Designing a nanobody against a CBS domain protein

The target is a CBS domain protein from Actinomycetes: MKRRVRDVMTRDVVMVSVDSTLVAAARQMREHDIGDVFVLEDGRLFGVLTDRDIVVRAVARGLSPDVVTAGDICSRKLVTVSADDGEWYAVELMRLHTVRRLPVLDRERPVGVLSLGDLAIDLDRDSALATISAAPPNT

The starting nanobody, numbered sequentially along its chain, is: QVQLVESGGGLVQPRGSLRLSCAASGFTVSLGLMSWYRQAPGKEREMVSTISARGSRINYSDSVKGRFTISRDNAKNTVYLHMNSLKPEDTAVYYCNAFYYDINPWGQGTQVTVSS

Computed backbone of the complex, before any changes:
């Protein structure tokens, strides 16, 4: 059965500007209890910044998180999906590009994040698990 | 191919001046976070100065603030480190570093020696 990415994605996206300091970005991560933020330039997705990026790309290198910005160190080579794309298309993108998370766009605006975990839970519930499991022993 | 090549190192007397250059190829320096690092013998590599792509925000380590100036020449695709009031403690190999579009190259370094 065919579900769209919008039906399974995590919708609460947190965004910062390319000009936000890493301290400001880290505060957003803490306040929303999340490990990544979208980085925007003029309302468009510029990149993705993770808490690991702050640690590895800035703190570990002696860069000041008060001065360095999200736009300076975010990941720019992004694989994305449309909110209207099929679930299985998203699975294929994750496999082909070896990524576990995809930014979800609606008309070039970020509207969610799709994770491998979101897909695994949904696909197990709605897919062949019911047909494969001759007798789930409720493990 | 992304490359960074440092030059301009040498031997200088205390309170002297030196200009280091970092010539970039394969990307545009104004689009990257450009940094200078240094490593003295037996010490860890440490940040000296950074210049961000956006807004040309500049940072200096406390040990060089007021004495060193980082600048960018887009026409030559080159980043400079202008070092003034040099001290023996500034003796190190100086490395150029960039962060650009998920690529983080280093130069091979240029030696600066401040005689005592």
């Amino acid at each position: 059965m065919k579900r769209r990415v919008r039906d399974v994605m995590t919708r609460d996206v947190v965004m910062v500007s390319v000009d936000s300091t890493l301290v400001a970005a880290a505060r957003q991560m803490r306040e929303h209890d999340i490990g990544d933020v979208f980085v925007l330039e003029d309302g468009r997705l510029f990149g993705v910044l993770t808490d690991r990026d702050i640690v590895v790309r800035a703190v570990a290198r002696g860069l000041s998180p008060d001065v360095v910005t999200a736009g300076d160190i975010c990941s720019r080579k992004l694989v994305t999906v449309s909110a209207d794309d099929g679930e299985w298309y998203a699975v294929e993108l994750m496999r082909l590009h070896t990524v576990r998370r995809l930014p979800v766009l609606d008309r070039e605006r970020p509207v969610g994040v799709l994770s491998l975990g979101d897909l695994a839970i949904d696909l197990d519930r709605d897919s062949a698990l019911a047909t494969i499991s001759a007798a789930p022993p409720n493990t | 191919q992304v490359q960074l090549v440092e030059s301009g190192g040498g031997l200088v007397q205390p309170r002297g001046s030196l200009r280091l250059s970092c010539a970039a190829s394969g990307f545009t320096v104004s689009l990257g976070l450009m940094s200078w690092y240094r490593q003295a013998p037996g010490k860890e590599r440490e940040m000296v100065s950074t210049i961000s792509a956006r807004g040309s925000r500049i940072n200096y380590s406390d040990s060089v603030k007021g004495r060193f100036t980082i600048s960018r020449d887009n026409a030559k695709n080159t980043v400079y480190l202008h070092m003034n009031s040099l001290k023996p403690e500034d003796t190190a190999v100086y490395y150029c570093n960039a962060f650009y579009y998920d690529i983080n190259p280093w130069g091979q370094g240029t030696q600066v020696t401040v005689s005592s």

Every structure and binding effect described here is computed, and none is measured.

What does S52R/Y101N/N104L, spanning CDR2 and CDR3, do to the starting design?

Prediction: The mutant is predicted to bind far worse. Beforehand, Y101 rests against target R76 and K77, while S52 and N104 graze target D72 and R61. The mutant has no reliable placement, so no single swap can be blamed.

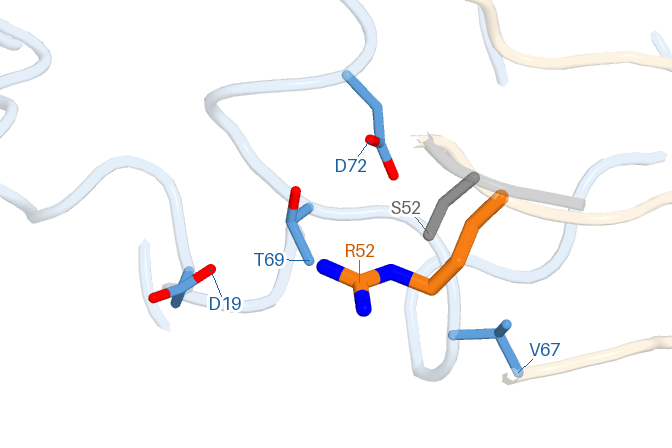
S52R near target V67 and D72, with the old side chain gray, the new one orange and target residues blue. Only one of the repeated predictions is pictured each time, with dashes for its possible hydrogen bonds; the text counts only contacts that most of the models share.

What happens with A53G in CDR2?

Prediction: The swap is predicted to be neutral, so the start remains the working design. Glycine keeps the hydrogen bond to target D72, which comes from the backbone, and binder S52 gains its own bond to D72. The alanine methyl apparently adds little.

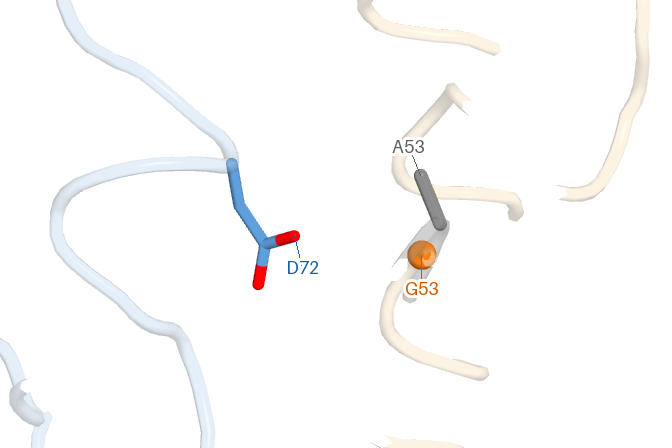
A53G beside target D72.

How does S35E, at the end of CDR1, fare?

Prediction: It is predicted to impair binding severely. The small serine just reaches target L63, and with glutamate the model cannot settle on a complex. A larger, charged side chain probably fits poorly beside this hydrophobic residue.

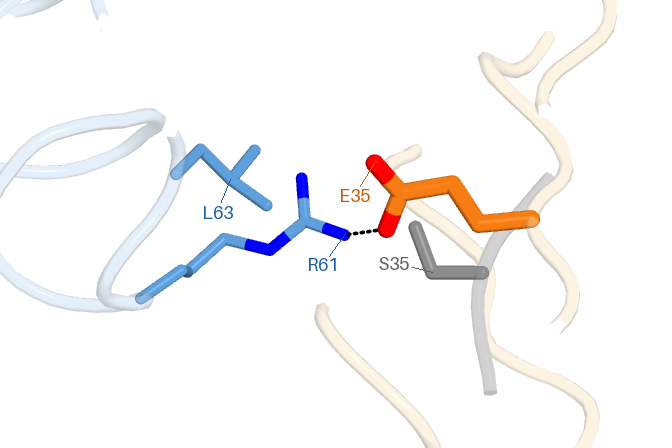
S35E near target R61 and L63.

What about R54V in CDR2 with F99I/D102Y in CDR3?

Prediction: Predicted affinity is far lower. R54 forms salt bridges with target D19 and E41, F99 lies against target R57 and I73, and D102 hydrogen-bonds to the backbone of target R76 and K77. Valine cannot replace the charge pairing, but with no dependable structure the causes stay entangled.

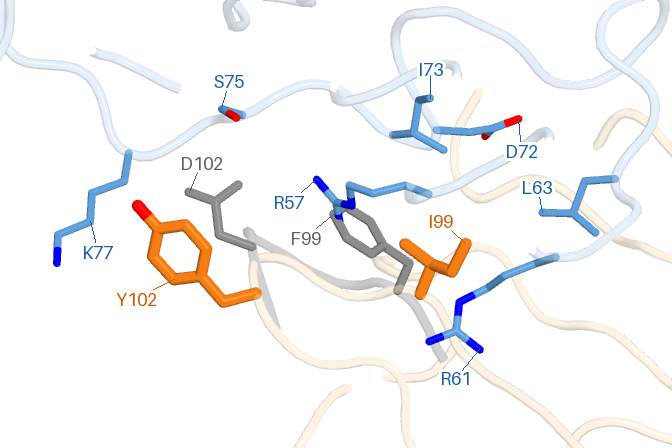
D102Y and F99I near target R57, I73, S75 and K77.

What follows from L33R/R54F/R57H, across CDR1 and CDR2?

Prediction: This mutant is predicted to bind much worse. Originally, binder L33 touches target D72 and binder R57 lies along target V67 and T69. Phenylalanine removes the charge behind R54's salt bridges, a possible cost, though the new arrangement is too uncertain to read.

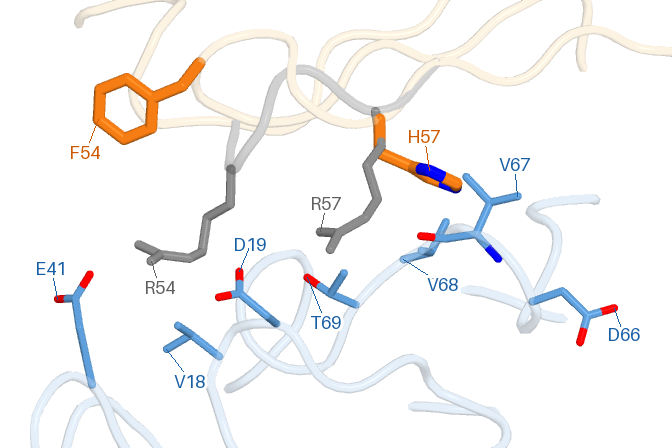
R57H and R54F, overlaid on the earlier pose, near target D19, E41, V67 and T69.

How does CDR3 respond to F99W/D102L?

Prediction: The pair is predicted to be strongly deleterious, and no trustworthy complex emerges. Tryptophan may be too bulky for phenylalanine's place by target R57 and I73. Alternatively, leucine may fail because its side chain cannot accept hydrogen bonds from the target backbone as aspartate can.

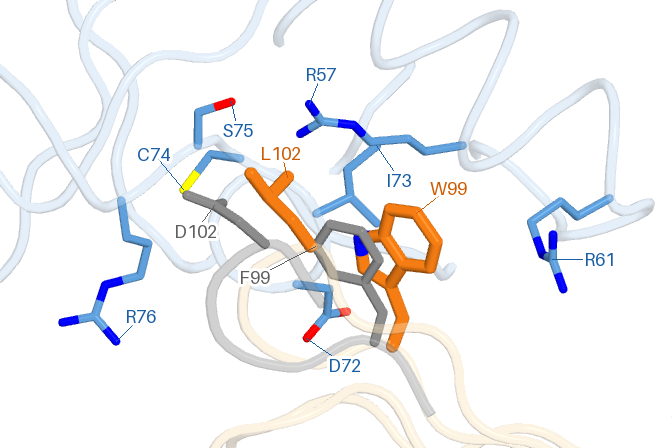
F99W and D102L near target R57, I73, S75 and R76.

What comes of S52T in CDR2 with N104D in CDR3?

Prediction: The mutant is predicted to bind better and becomes the working design. Threonine, with its extra methyl, fits against target V67 and D72, and aspartate turns a glancing contact with target R61 into a salt bridge. Binder L33 loses its contact with D72. Either swap could supply the gain.

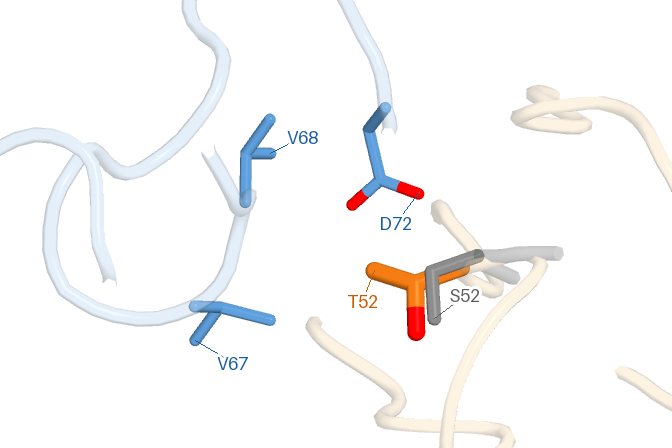
S52T beside target V67, V68 and D72.

Returning to CDR2, what does A53R do?

Prediction: It is predicted to improve binding and is carried forward. Arginine keeps the backbone bond to target D72, lies against F46 and forms a salt bridge with E41, suggesting that length and charge both suit this site. Binder L33 regains D72 and binder R57 bonds to the backbone of target D66, while binder R54 lets go of target V18 and D19.

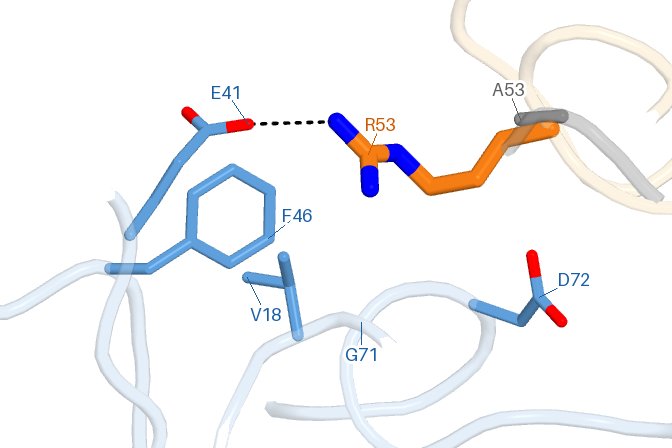
A53R among target E41, F46, G71 and D72.

What is the effect of Y101R in CDR3?

Prediction: Predicted affinity is about the same, and tyrosine stays. The ring's contacts with target R76 and K77 give way to a positive charge close to R76. That looks unfavorable, so the contacts do not explain the tolerance.

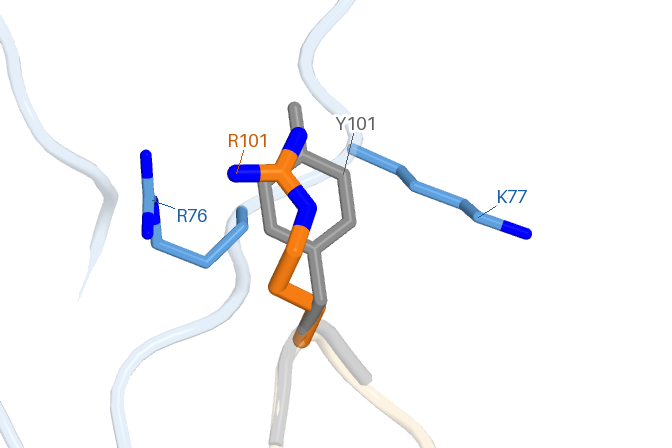
Y101R beside target R76 and K77.

How about R53K/R54P in CDR2 with F99D in CDR3?

Prediction: The combination is predicted to impair binding greatly, leaving no credible placement. R54 only skims target E41 by now, but proline could distort the loop holding R53. Lysine may not reproduce R53's contacts, and aspartate puts a charge where F99 meets target I73. Any of these could be responsible.

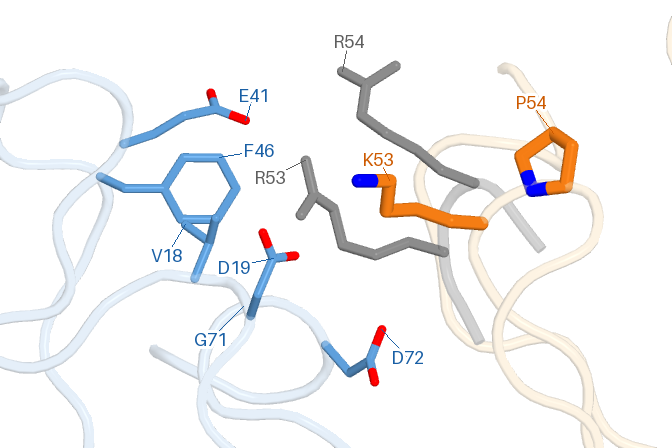
R53K and R54P, overlaid on the earlier pose, near target E41, F46 and D72.

What happens when R54G/R57T in CDR2 joins Y101R?

Prediction: The mutant is predicted to bind worse. Glycine gives up a faint contact with target E41, and threonine keeps target V67 but loses the bond to D66's backbone. R101 again sits near target R76. Since Y101R alone is predicted to be neutral, suspicion falls on the CDR2 pair.

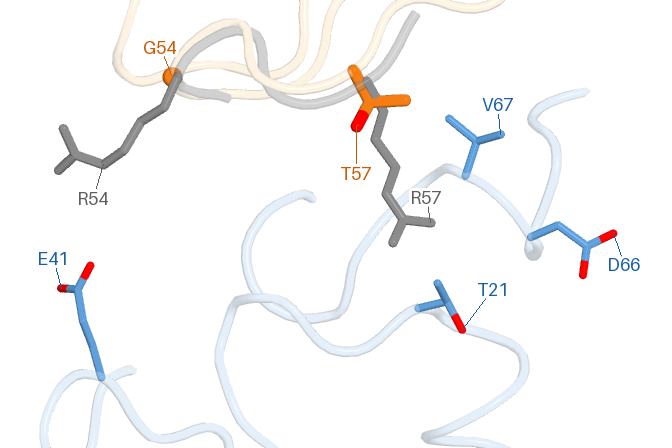
R57T and R54G near target E41, D66 and V67.

What does T52H/R54Y/F99S do across CDR2 and CDR3?

Prediction: Predicted affinity is much lower. Histidine hydrogen-bonds to target D72 and touches V68 instead of V67, while tyrosine only brushes E41. Serine trades F99's packing for a bond to target R61, and CDR3 gains polar contacts with target R57. These apparently cannot offset the losses, which include binder R53's backbone bond to D72 and binder T50's contact with target L63.

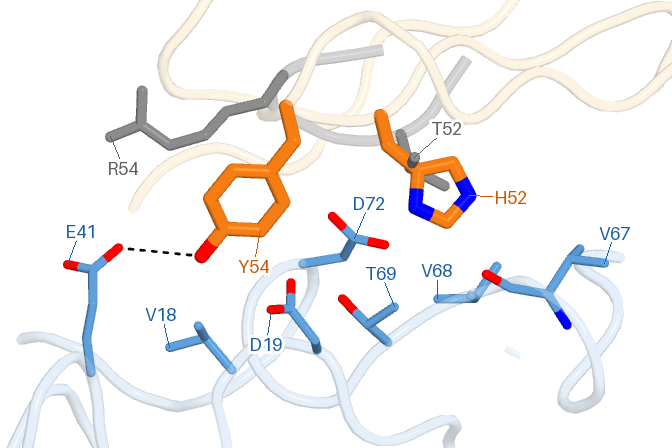
T52H and R54Y near target E41, V67, V68 and D72.

How does G55K in CDR2 fare alongside Y101R?

Prediction: The pair is predicted to be neutral and is not kept. Lysine just reaches target D19, where glycine has no stable contact, and binder R54 recovers its D19 salt bridge. R101 touches target R76, still with like charges close together. The new contacts bring no evident net benefit.

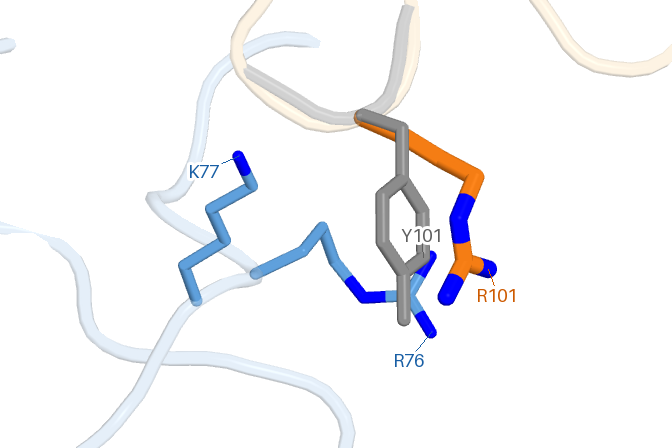
Y101R next to target R76 and K77.

And what if G55K comes with S30I/L31D in CDR1?

Prediction: This mutant is predicted to bind better and becomes the working design. K55 now lies against target D19 and forms a salt bridge with it. Positions 30 and 31 make no lasting target contact before or after. The bridge is the visible explanation, but G55K is never tried alone, and the CDR1 swaps may help indirectly.

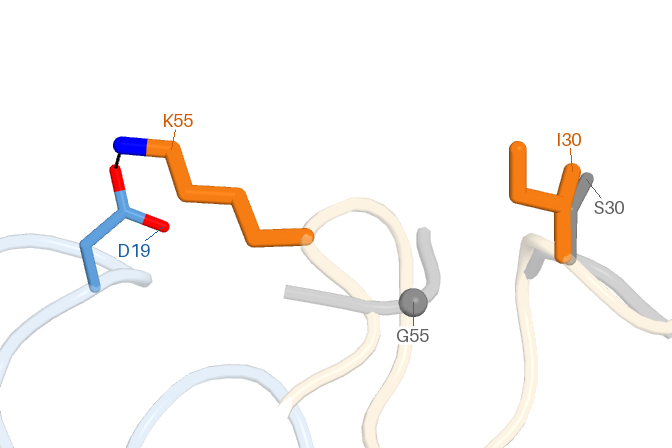
G55K and S30I, with target D19.

What results from L33G in CDR1 with N97I/F99L in CDR3?

Prediction: The set is predicted to be deleterious. Glycine loses most of L33's contact with target V68 and D72, and isoleucine touches target R61 without N97's hydrogen bond. The binder shifts: L99 meets target L63 and V68 and bonds to R61 through its backbone, Y101 leaves target R76 and K77, and binder R53 approaches the like-charged R76. The original side chains probably help hold the orientation.

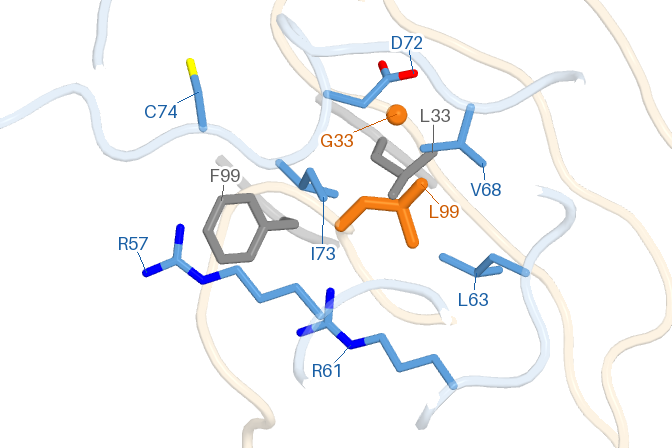
F99L and L33G near target R57, L63, V68, D72 and I73.

What about R53N in CDR2 with N97Q/D102Q in CDR3?

Prediction: Predicted affinity falls sharply. N53 loses the salt bridge to target E41 and the contact with F46. Q97 only skims target R61, and Q102 bonds to target S75 instead of the R76 and K77 backbone. Binder D104 gains a salt bridge with target R57, apparently too little to compensate.

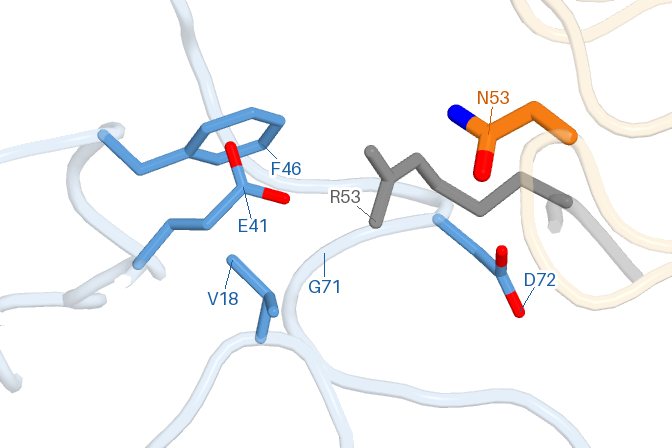
R53N near target E41, F46, G71 and D72.

The best design overall carries S30I/L31D/S52T/A53R/G55K/N104D and is predicted to bind far better than the start, with a confidently modelled interface: QVQLVESGGGLVQPRGSLRLSCAASGFTVIDGLMSWYRQAPGKEREMVSTITRRKSRINYSDSVKGRFTISRDNAKNTVYLHMNSLKPEDTAVYYCNAFYYDIDPWGQGTQVTVSS

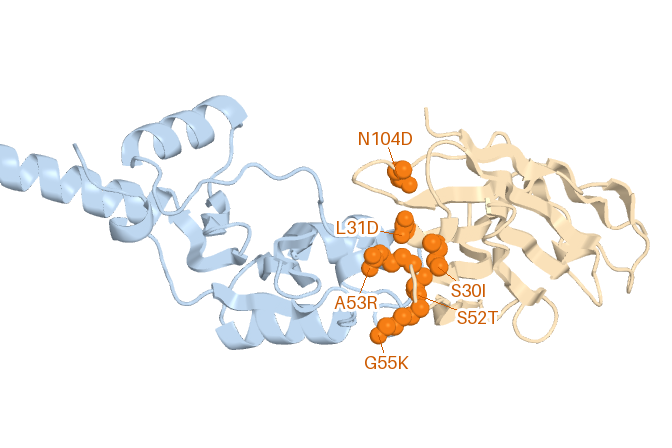
The final complex, with the target pale blue, the binder pale orange and changed side chains as orange spheres.

What does this target want from a binder? The predictions favor positive charge in CDR2 facing the target's acids. Arginine at 53, reaching target E41 and F46, has the clearest support because it helps on its own. Lysine at 55 for target D19, threonine at 52 for target V67 and D72, and aspartate at 104 for target R61 each belong to a favorable combination.

They also favor keeping the aromatic F99 against target R57 and I73, the acidic D102 at the backbone of target R76 and K77, the polar N97 at target R61, and the hydrophobic L33 by target V68 and D72, although these are only ever changed with other positions. Position 101 accepts tyrosine or arginine. The predictions argue against glutamate at 35 and, less directly, against bulky residues at 52 and swaps that trade established packing for new polar contacts.